# A nanobody against a TF-B3 domain-containing protein

Our target is a TF-B3 domain-containing protein from Saliceae, possibly just one domain of it: MENFTKKLDSTDVQRRLTLPENCLKDFPKDHEANLKFKDEEGQVWTFRCRVSPGRSSKPALSGDWFSFVRKKGLSTGDVIVIISDKEKDVAAGEHFKIKIKKSASTHHQN

Our starting binder is this nanobody: DVQLVESGGGLVQPGGSLRLSCAASESIGIFQAMAWYRQGPGEQRELVAVIIVPALIYYADSVKGRFTISRDNAKNMVYLLMSNLRPEDTAVYYCNRGGRSPWGQGTQVTVSS

Predicted starting complex, target first:
Amino acid sequence: MENFTKKLDSTDVQRRLTLPENCLKDFPKDHEANLKFKDEEGQVWTFRCRVSPGRSSKPALSGDWFSFVRKKGLSTGDVIVIISDKEKDVAAGEHFKIKIKKSASTHHQN
Amino acid sequence: DVQLVESGGGLVQPGGSLRLSCAASESIGIFQAMAWYRQGPGEQRELVAVIIVPALIYYADSVKGRFTISRDNAKNMVYLLMSNLRPEDTAVYYCNRGGRSPWGQGTQVTVSS
């Protein structure tokens, strides 16, 4: 199973999950798709993936992402793991699994 | 760095089909854009197709409807299925990750009667 693992930074928690940089300067225009992610409780979230041409742009997941962060109580330093589900075809949409690993040093609010 | 090795090229008659493969030396990130380029005789290298995830694919107009890009991350493979080949598809085909140098050797596709 192929994974994407990221330790969340402040942008990820506050705005959108940034993905690894893509250096395809020839990608001719903005492109986006809604991708479906199933969490460990079976709830399905729809994250919008947007890819822009150029070296200075990172692709990012938005849409339900911020609601997901709030619902799961994610903080900077927490780790997310995304697993591609290869059994789904393109016509049925993308299906991923998303897991959370909480940081050992979680910030507390009094 | 990931090393990418292209294969599956050859001589084919017009209207024929070929499947190109791109083997990566290690895992390709599931959101890493992967692309096929080609360079014909005396031509500049041109983008043929890009895949990020199956829902995010681009094809050059000259190949749309005839070529299909896909990836299998568990096998560290990227594919280009070429159908209804034409003499103008004759080129060295390259697989690349994010437009990074150096380019591999590529795989030669020759469409000739």
């Amino acid at each position: 199973m192929e994974n994407f693992t990221k330790k969340l930074d402040s942008t990820d928690v506050q705005r959108r999950l940034t993905l690894p940089e893509n250096c395809l300067k020839d990608f001719p225009k903005d492109h986006e798709a809604n991708l479906k992610f199933k969490d460990e409780e079976g709830q399905v979230w729809t994250f919008r993936c947007r890819v822009s041409p150029g070296r200075s742009s990172k692709p990012a997941l938005s849409g339900d992402w911020f609601s997901f962060v709030r619902k799961k109580g994610l903080s900077t330093g927490d780790v997310i793991v995304i697993i591609s589900d290869k059994e789904k075809d393109v016509a049925a949409g993308e299906h991923f699994k998303i897991k959370i690993k909480k940081s050992a040093s979680t910030h507390h609010q009094n | 760095d990931v090393q990418l090795v292209e294969s599956g090229g050859g001589l084919v008659q017009p209207g024929g089909s070929l499947r190109l493969s791109c083997a990566a030396s290690e895992s390709i990130g599931i959101f890493q854009a992967m692309a096929w380029y080609r360079q014909g005789p005396g031509e500049q290298r041109e983008l043929v197709a890009v895949i990020i995830v199956p829902a995010l694919i681009y094809y050059a107009d000259s190949v749309k409807g005839r070529f299909t890009i896909s990836r299998d991350n568990a096998k560290n493979m990227v594919y280009l299925l070429m159908s209804n080949l034409r003499p103008e598809d004759t080129a060295v085909y390259y697989c690349n990750r994010g437009g990074r140098s150096p380019w591999g050797q590529g795989t030669q596709v020759t469409v000739s009667s």

Let's get our bearings, numbering each chain sequentially instead of by an antibody scheme. The target's strands offer a hydrophobic patch that includes F4, L35, I82 and F96. Around it lie the N-terminus and a loop region carrying N22, L24, D26, F27 and H31. The binder meets this site mainly through CDR1 and CDR2.

Every structure here is computed, as is every verdict on whether binding rises, falls or holds; nothing is measured. Each design is built on the current lead and compared with it, beginning with the starting nanobody.

## CDR1 and CDR2 across the site

We begin with L56R and Y58F together, which seem to hurt predicted binding badly. In CDR2, L56 lies against the target's H31, E32, A33 and C49, and Y58 against its F27 and P28. The variant has no reliable pose. A charge may be unwelcome where leucine sat, but the tyrosine's hydroxyl goes too, so we can't assign blame.

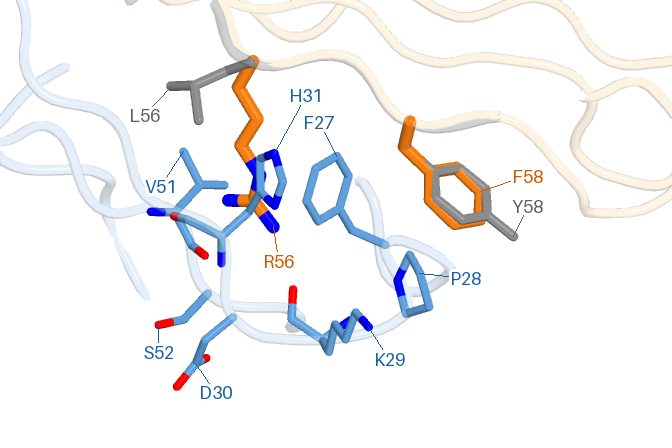
L56R and Y58F are overlaid on the earlier pose near target F27, P28 and H31, with old side chains gray, new ones orange and target residues blue. Dashes in these pictures mark polar contacts in a single prediction; the discussion ignores those that don't recur across predictions.

The next design, F31Q, is predicted to fall far short of the current lead. This CDR1 phenylalanine rests on the target's F4, L19 and I82, and with glutamine no convincing complex emerges. Presumably a polar amide is a poor substitute for a ring among such oily neighbours.

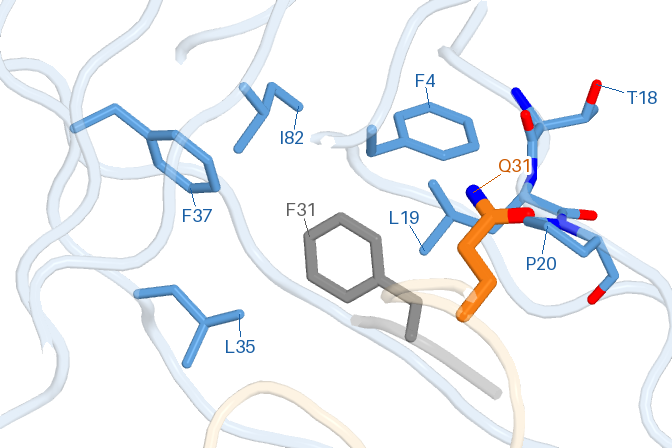
F31Q is overlaid on the earlier pose beside target F4, L19 and I82.

Following I30V, next door, predicted binding is about unaltered. Valine keeps the target's E2 and F96 and trades its F4 and I82 for N3 and S84. The binder's S27 gains a hydrogen bond to target E2, while its Q32 and A33 lose theirs to N22. These exchanges appear to balance, and we keep isoleucine.

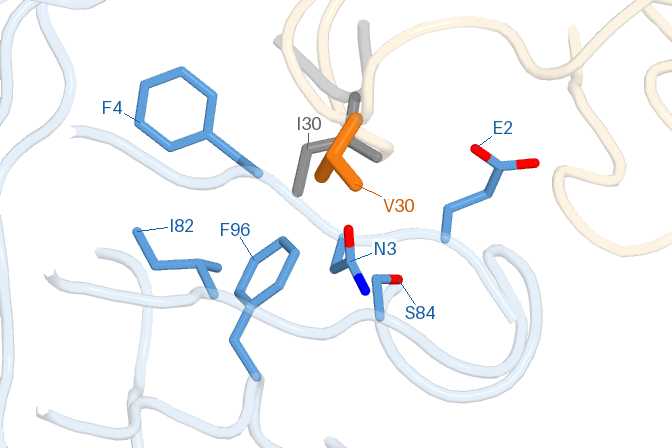
I30V is shown with target E2, F4, I82, S84 and F96.

Now look at V53R, where the predicted call is much weaker binding. This CDR2 valine sits against the target's L35 and F96, and arginine leaves the binder without a dependable pose. A long, charged side chain probably fits poorly against that hydrophobic pair.

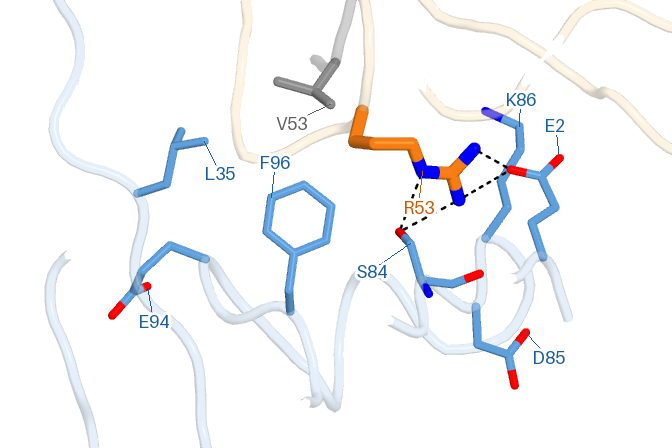
V53R is shown among target L35, E94 and F96.

The binder bearing G29N and V53S is expected to hold the target better than the current lead. In CDR1, glycine had no steady contact, whereas N29 hydrogen-bonds to the backbone of target N3 and leans on F4. Serine at 53 keeps target F96 but lets go of L35.

The pose also shifts. The binder's S27 reaches target M1 and E2, while its I30 leaves E2, its F31 leaves L19 and its Q32 loses the bond to N22. A new grip on the N-terminus may outweigh those losses, though neither change can claim the credit alone. We carry both forward.

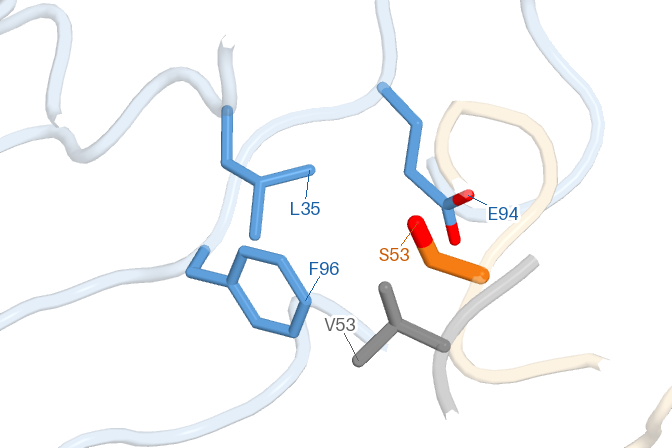
V53S is shown beside target L35, E94 and F96.

## The loops and strands around D26, H31 and F96

The G98P change seems to cost a great deal of predicted binding. In the current lead, this CDR3 glycine makes a backbone hydrogen bond to the target's D26; with proline, no trustworthy pose appears. Proline lacks an amide hydrogen and restricts the backbone, and either could spoil that bond.

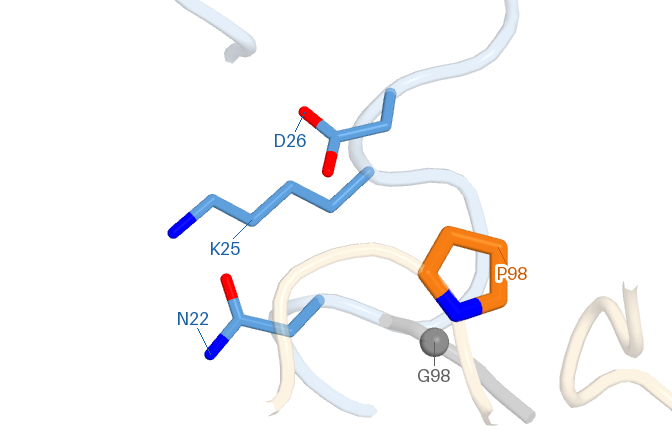
G98P is shown near target N22, K25 and D26.

Next comes L56F, predicted to outperform the current lead. Leucine touches the target's F27, A33 and C49. Phenylalanine keeps these and adds L24, H31, E32 and L35, so the broader ring apparently fills space that leucine leaves open.

In CDR1, F31 regains target L19 and Q32 bonds to the backbone of C23, although S27 loses target M1 and N29 loses its bond to N3. F56 joins the lead.

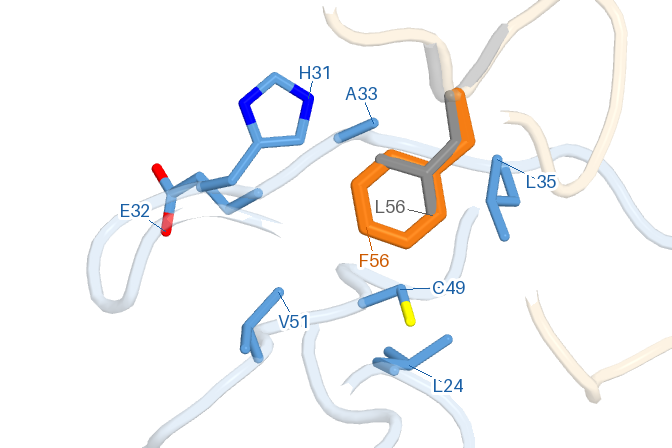
L56F is shown among target L24, H31, A33, L35 and C49.

With I30S, predicted binding is sharply reduced. The lead's isoleucine lies on the target's F4, I82, I83 and F96, and the serine variant yields no credible pose. Since valine was tolerated earlier, the likely need is for nonpolar bulk, which serine can't supply.

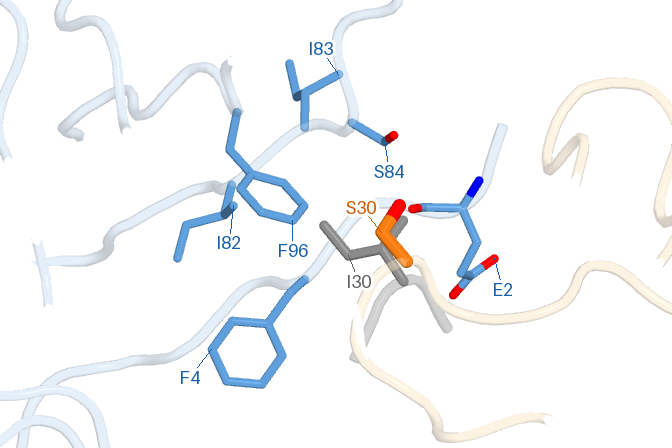
I30S is overlaid on the earlier pose beside target F4, I82, I83 and F96.

Take P54E together with F56L: the prediction is weaker binding. The binder's proline rests on target E94. Glutamate keeps that contact, adds a backbone hydrogen bond to it and forms a salt bridge with target K88, but it also puts negative charge beside E94's own.

Meanwhile, leucine at 56 retreats to target F27, H31 and A33, and the binder's I57 loses its backbone bond to H31. Given what L56F did, losing the ring plausibly contributes. The salt bridge doesn't rescue the pair.

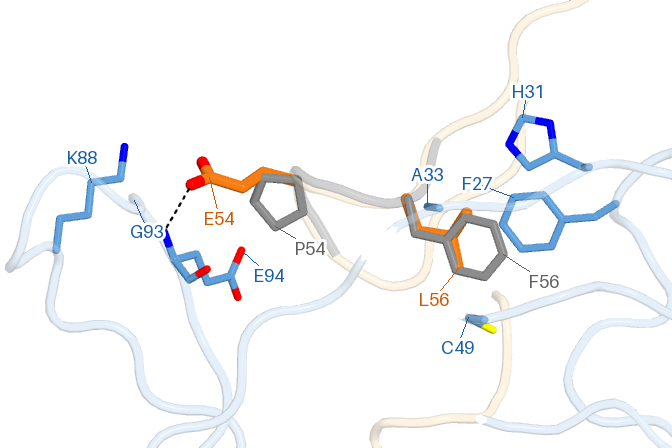
P54E and F56L are shown with target F27, H31, A33, K88 and E94.

A binder carrying F31L and G98F is expected to stick far less well than the current lead. F31 by now contacts the target's F4, L19, F37, I82 and F96, while G98 bonds to D26. The variant doesn't settle into a reliable pose. Leucine may underfill the hydrophobic patch, or phenylalanine may crowd the CDR3 backbone; we can't separate the two.

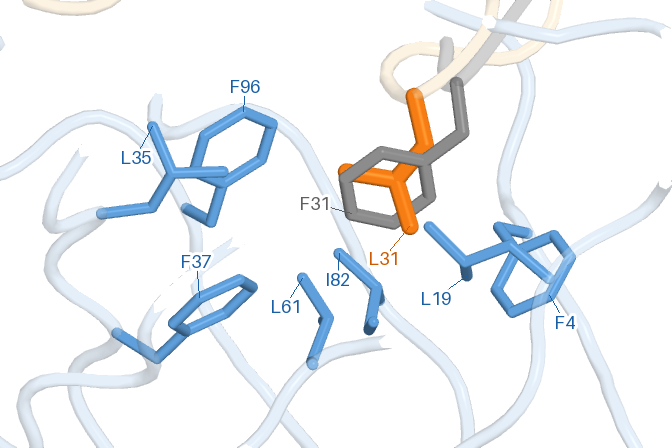
F31L is shown among target F4, L19, F37, I82 and F96.

## The target's N-terminus and the neighbouring surface

The N29I change seems to hurt, by prediction. In this lead, asparagine only grazes the target's E2, N3 and F4, whereas isoleucine settles against E2 and F4. The binder's S27 gains target M1, its I28 makes a backbone bond with E2, and its F31 reaches L35.

Against all that, the binder's Q32 loses its bond to the backbone of C23. The contacts don't clearly explain the decline, and they remind us that added packing is no guarantee of improvement.

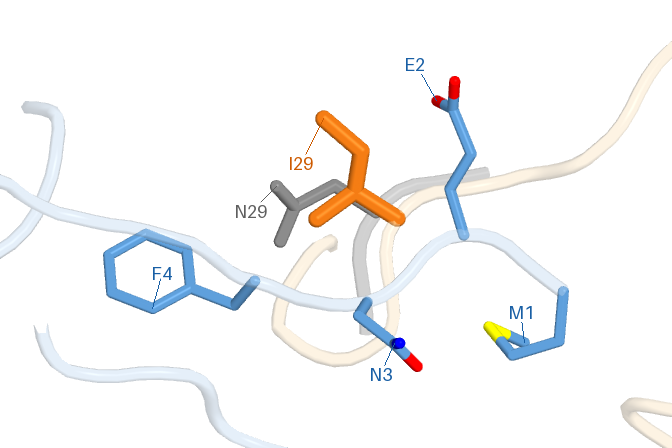
N29I is shown beside target M1, E2, N3 and F4.

The pair I30R and G99K is predicted to trail the current lead by a wide margin. I30 sits on the target's F4, I82, I83 and F96, and G99 in CDR3 makes a backbone bond to D26. No convincing pose survives. Arginine on that hydrophobic patch is a reasonable suspect, given the serine result, but the lysine could matter as well.

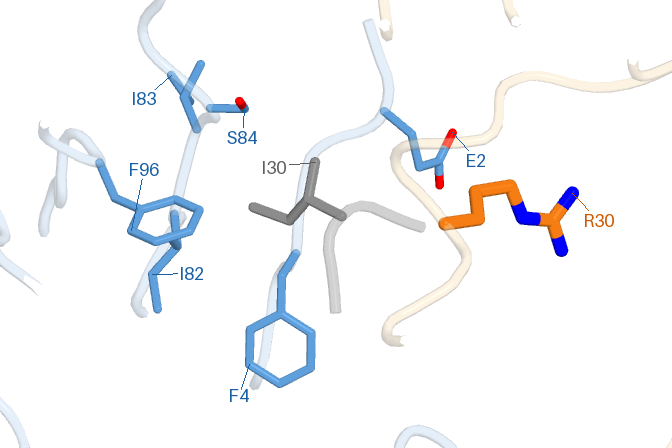
I30R is overlaid on the earlier pose near target F4, I82, I83 and F96.

After I28F and I52V, predicted binding stays about where it is. Position 28 in CDR1 merely brushes the target's E2 with either side chain. In CDR2, isoleucine 52 touches target L24 and F27, and the shorter valine keeps only F27. Both changes look tolerable together, but neither is carried forward.

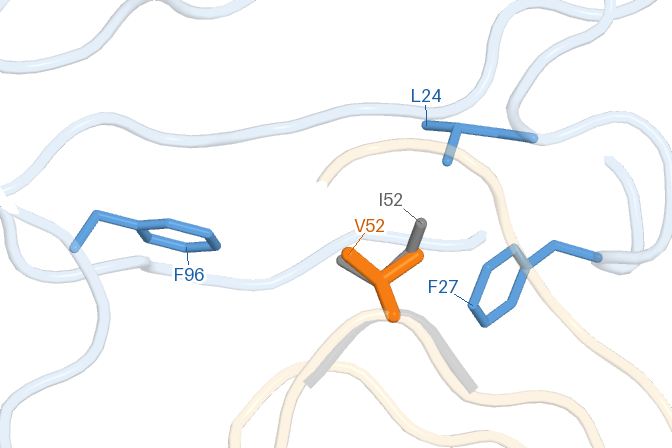
I52V is shown with target L24, F27 and F96.

Now consider S53T, where the computed verdict is reduced binding. Serine makes only glancing contact with the target's L35 and F96. Threonine presses on F96, and the binder's F56 loses target L35. Perhaps the extra methyl nudges CDR2 enough to unseat that ring; with arginine's result, this suggests there is little spare room here.

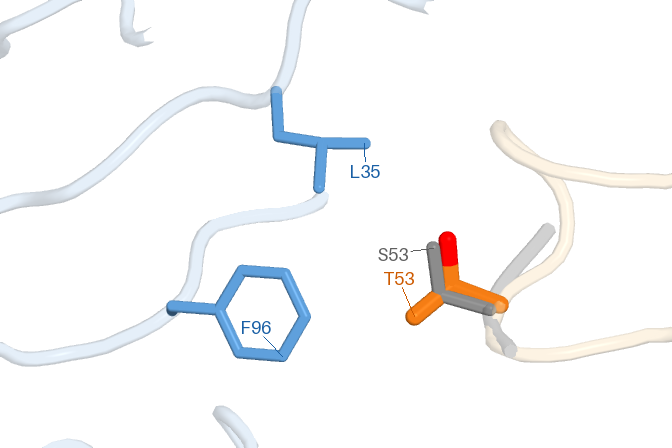
S53T is shown beside target L35 and F96.

The binder with N29Q and G98E is expected to hold on far worse than the current lead. We go from a light touch by N29 on the target's N-terminus, and G98's backbone bond to D26, to no dependable pose. Glutamate could be repelled by that aspartate, but the longer amide at 29 may also contribute.

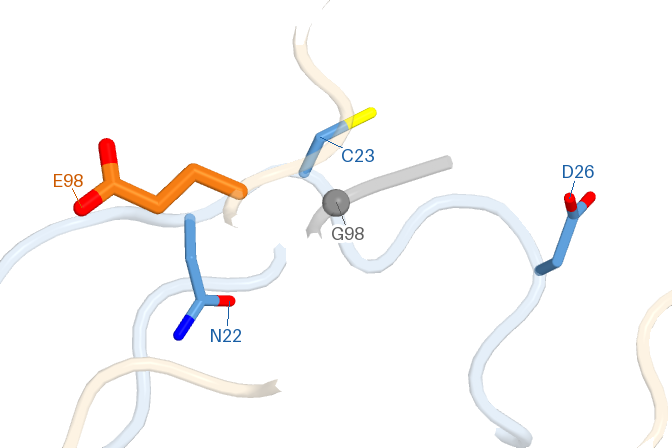
G98E is shown near target N22, C23 and D26.

## CDR2 and the hydrophobic centre

The I57L change seems to do little to predicted binding. Both residues hydrogen-bond through their backbone to the target's H31, which probably explains why reshaping the side chain makes so little difference. We keep isoleucine.

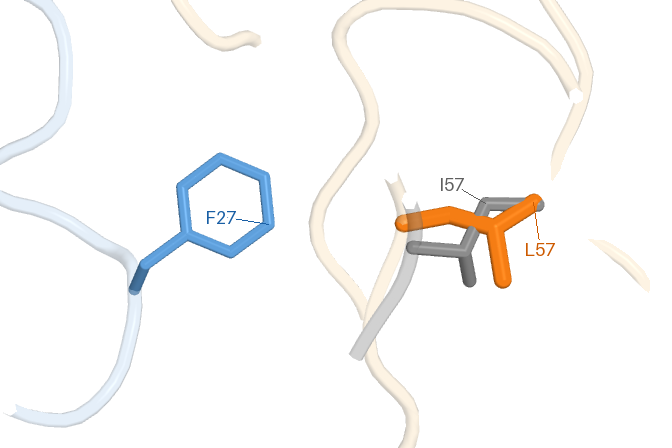
I57L is shown with target F27.

Then we have I52L, predicted to beat the current lead. Leucine touches the same target residues as isoleucine, L24 and F27, and the differences appear over in CDR1. There N29 regains its bond to the backbone of target N3 and its contact with F4, and F31 reaches L61, while I30 gives up F4.

Moving the side chain's branch point may let the whole binder seat a little differently. L52 goes into the lead.

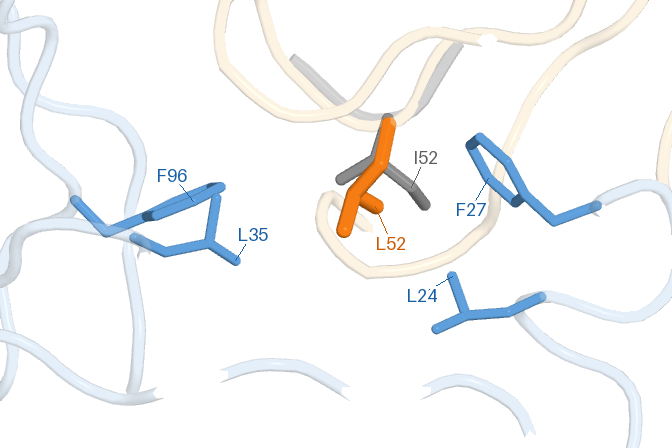
I52L is shown among target L24, F27, L35 and F96.

Following I30L and S53L, predicted binding is greatly reduced. Leucine 30 keeps isoleucine's packing partners on the target, N3, I82, I83, S84 and F96, but only touches E2 where there was a backbone-to-backbone hydrogen bond. Leucine 53 adds target L35 to serine's contact with F96.

Nearby, the binder's N29 loses its hold on target N3 and F4, and its F31 loses F37. Bulk at 53 or altered branching at 30 may displace CDR1, though the pairing leaves the cause open.

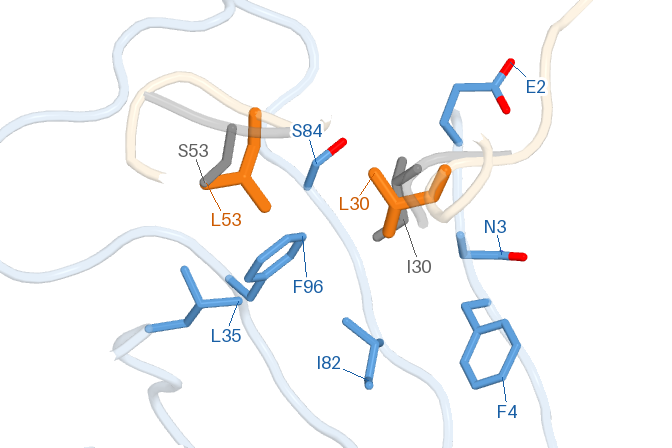
I30L and S53L are shown with target E2, N3, F4, L35, I82 and F96.

## The whole interface

The best design overall carries G29N, I52L, V53S and L56F. It has a confidently modelled interface and is predicted to bind far better than our starting nanobody.

Here is its sequence: DVQLVESGGGLVQPGGSLRLSCAASESINIFQAMAWYRQGPGEQRELVAVILSPAFIYYADSVKGRFTISRDNAKNMVYLLMSNLRPEDTAVYYCNRGGRSPWGQGTQVTVSS

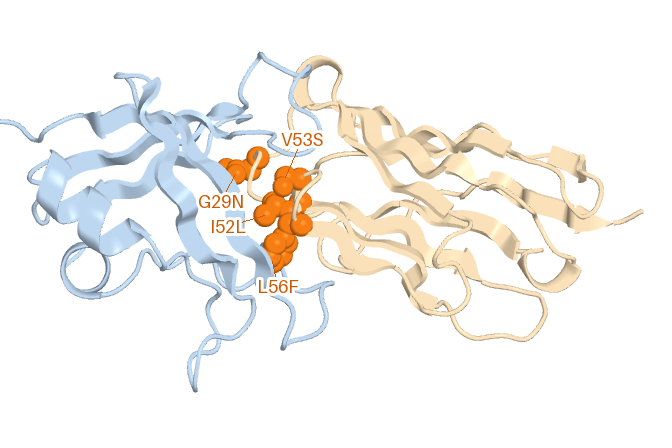
The final complex is shown with the target pale blue, the binder pale orange and the side chains that differ from the start as orange spheres.

So what does this target want? The predictions favor well-fitted hydrophobic side chains from both CDR1 and CDR2. The binder's I30 and F31 cover the patch around target I82 and F96, with a branched nonpolar residue suiting 30 and an aromatic ring suiting 31. In CDR2, they favor leucine at 52 against target L24 and F27, phenylalanine at 56 reaching from F27 to L35 and C49, and a small residue, serine, at 53.

Around that core, the preferred design hydrogen-bonds to the target's backbone: N29 to N3, I30 to E2, and Q32 and A33 to C23. Target D26 is held by the binder's framework Y37 and the backbones of G98 and G99. Those glycines are prudent to keep, though only G98P tests either one alone. Binder positions 28 and 57 look more forgiving.

The predictions argue against polar replacements at 30 or 31, extra bulk or charge at 53, isoleucine at 29 and proline at 98. Above all, they favor side chains that fit their own spot while leaving neighbouring contacts in place.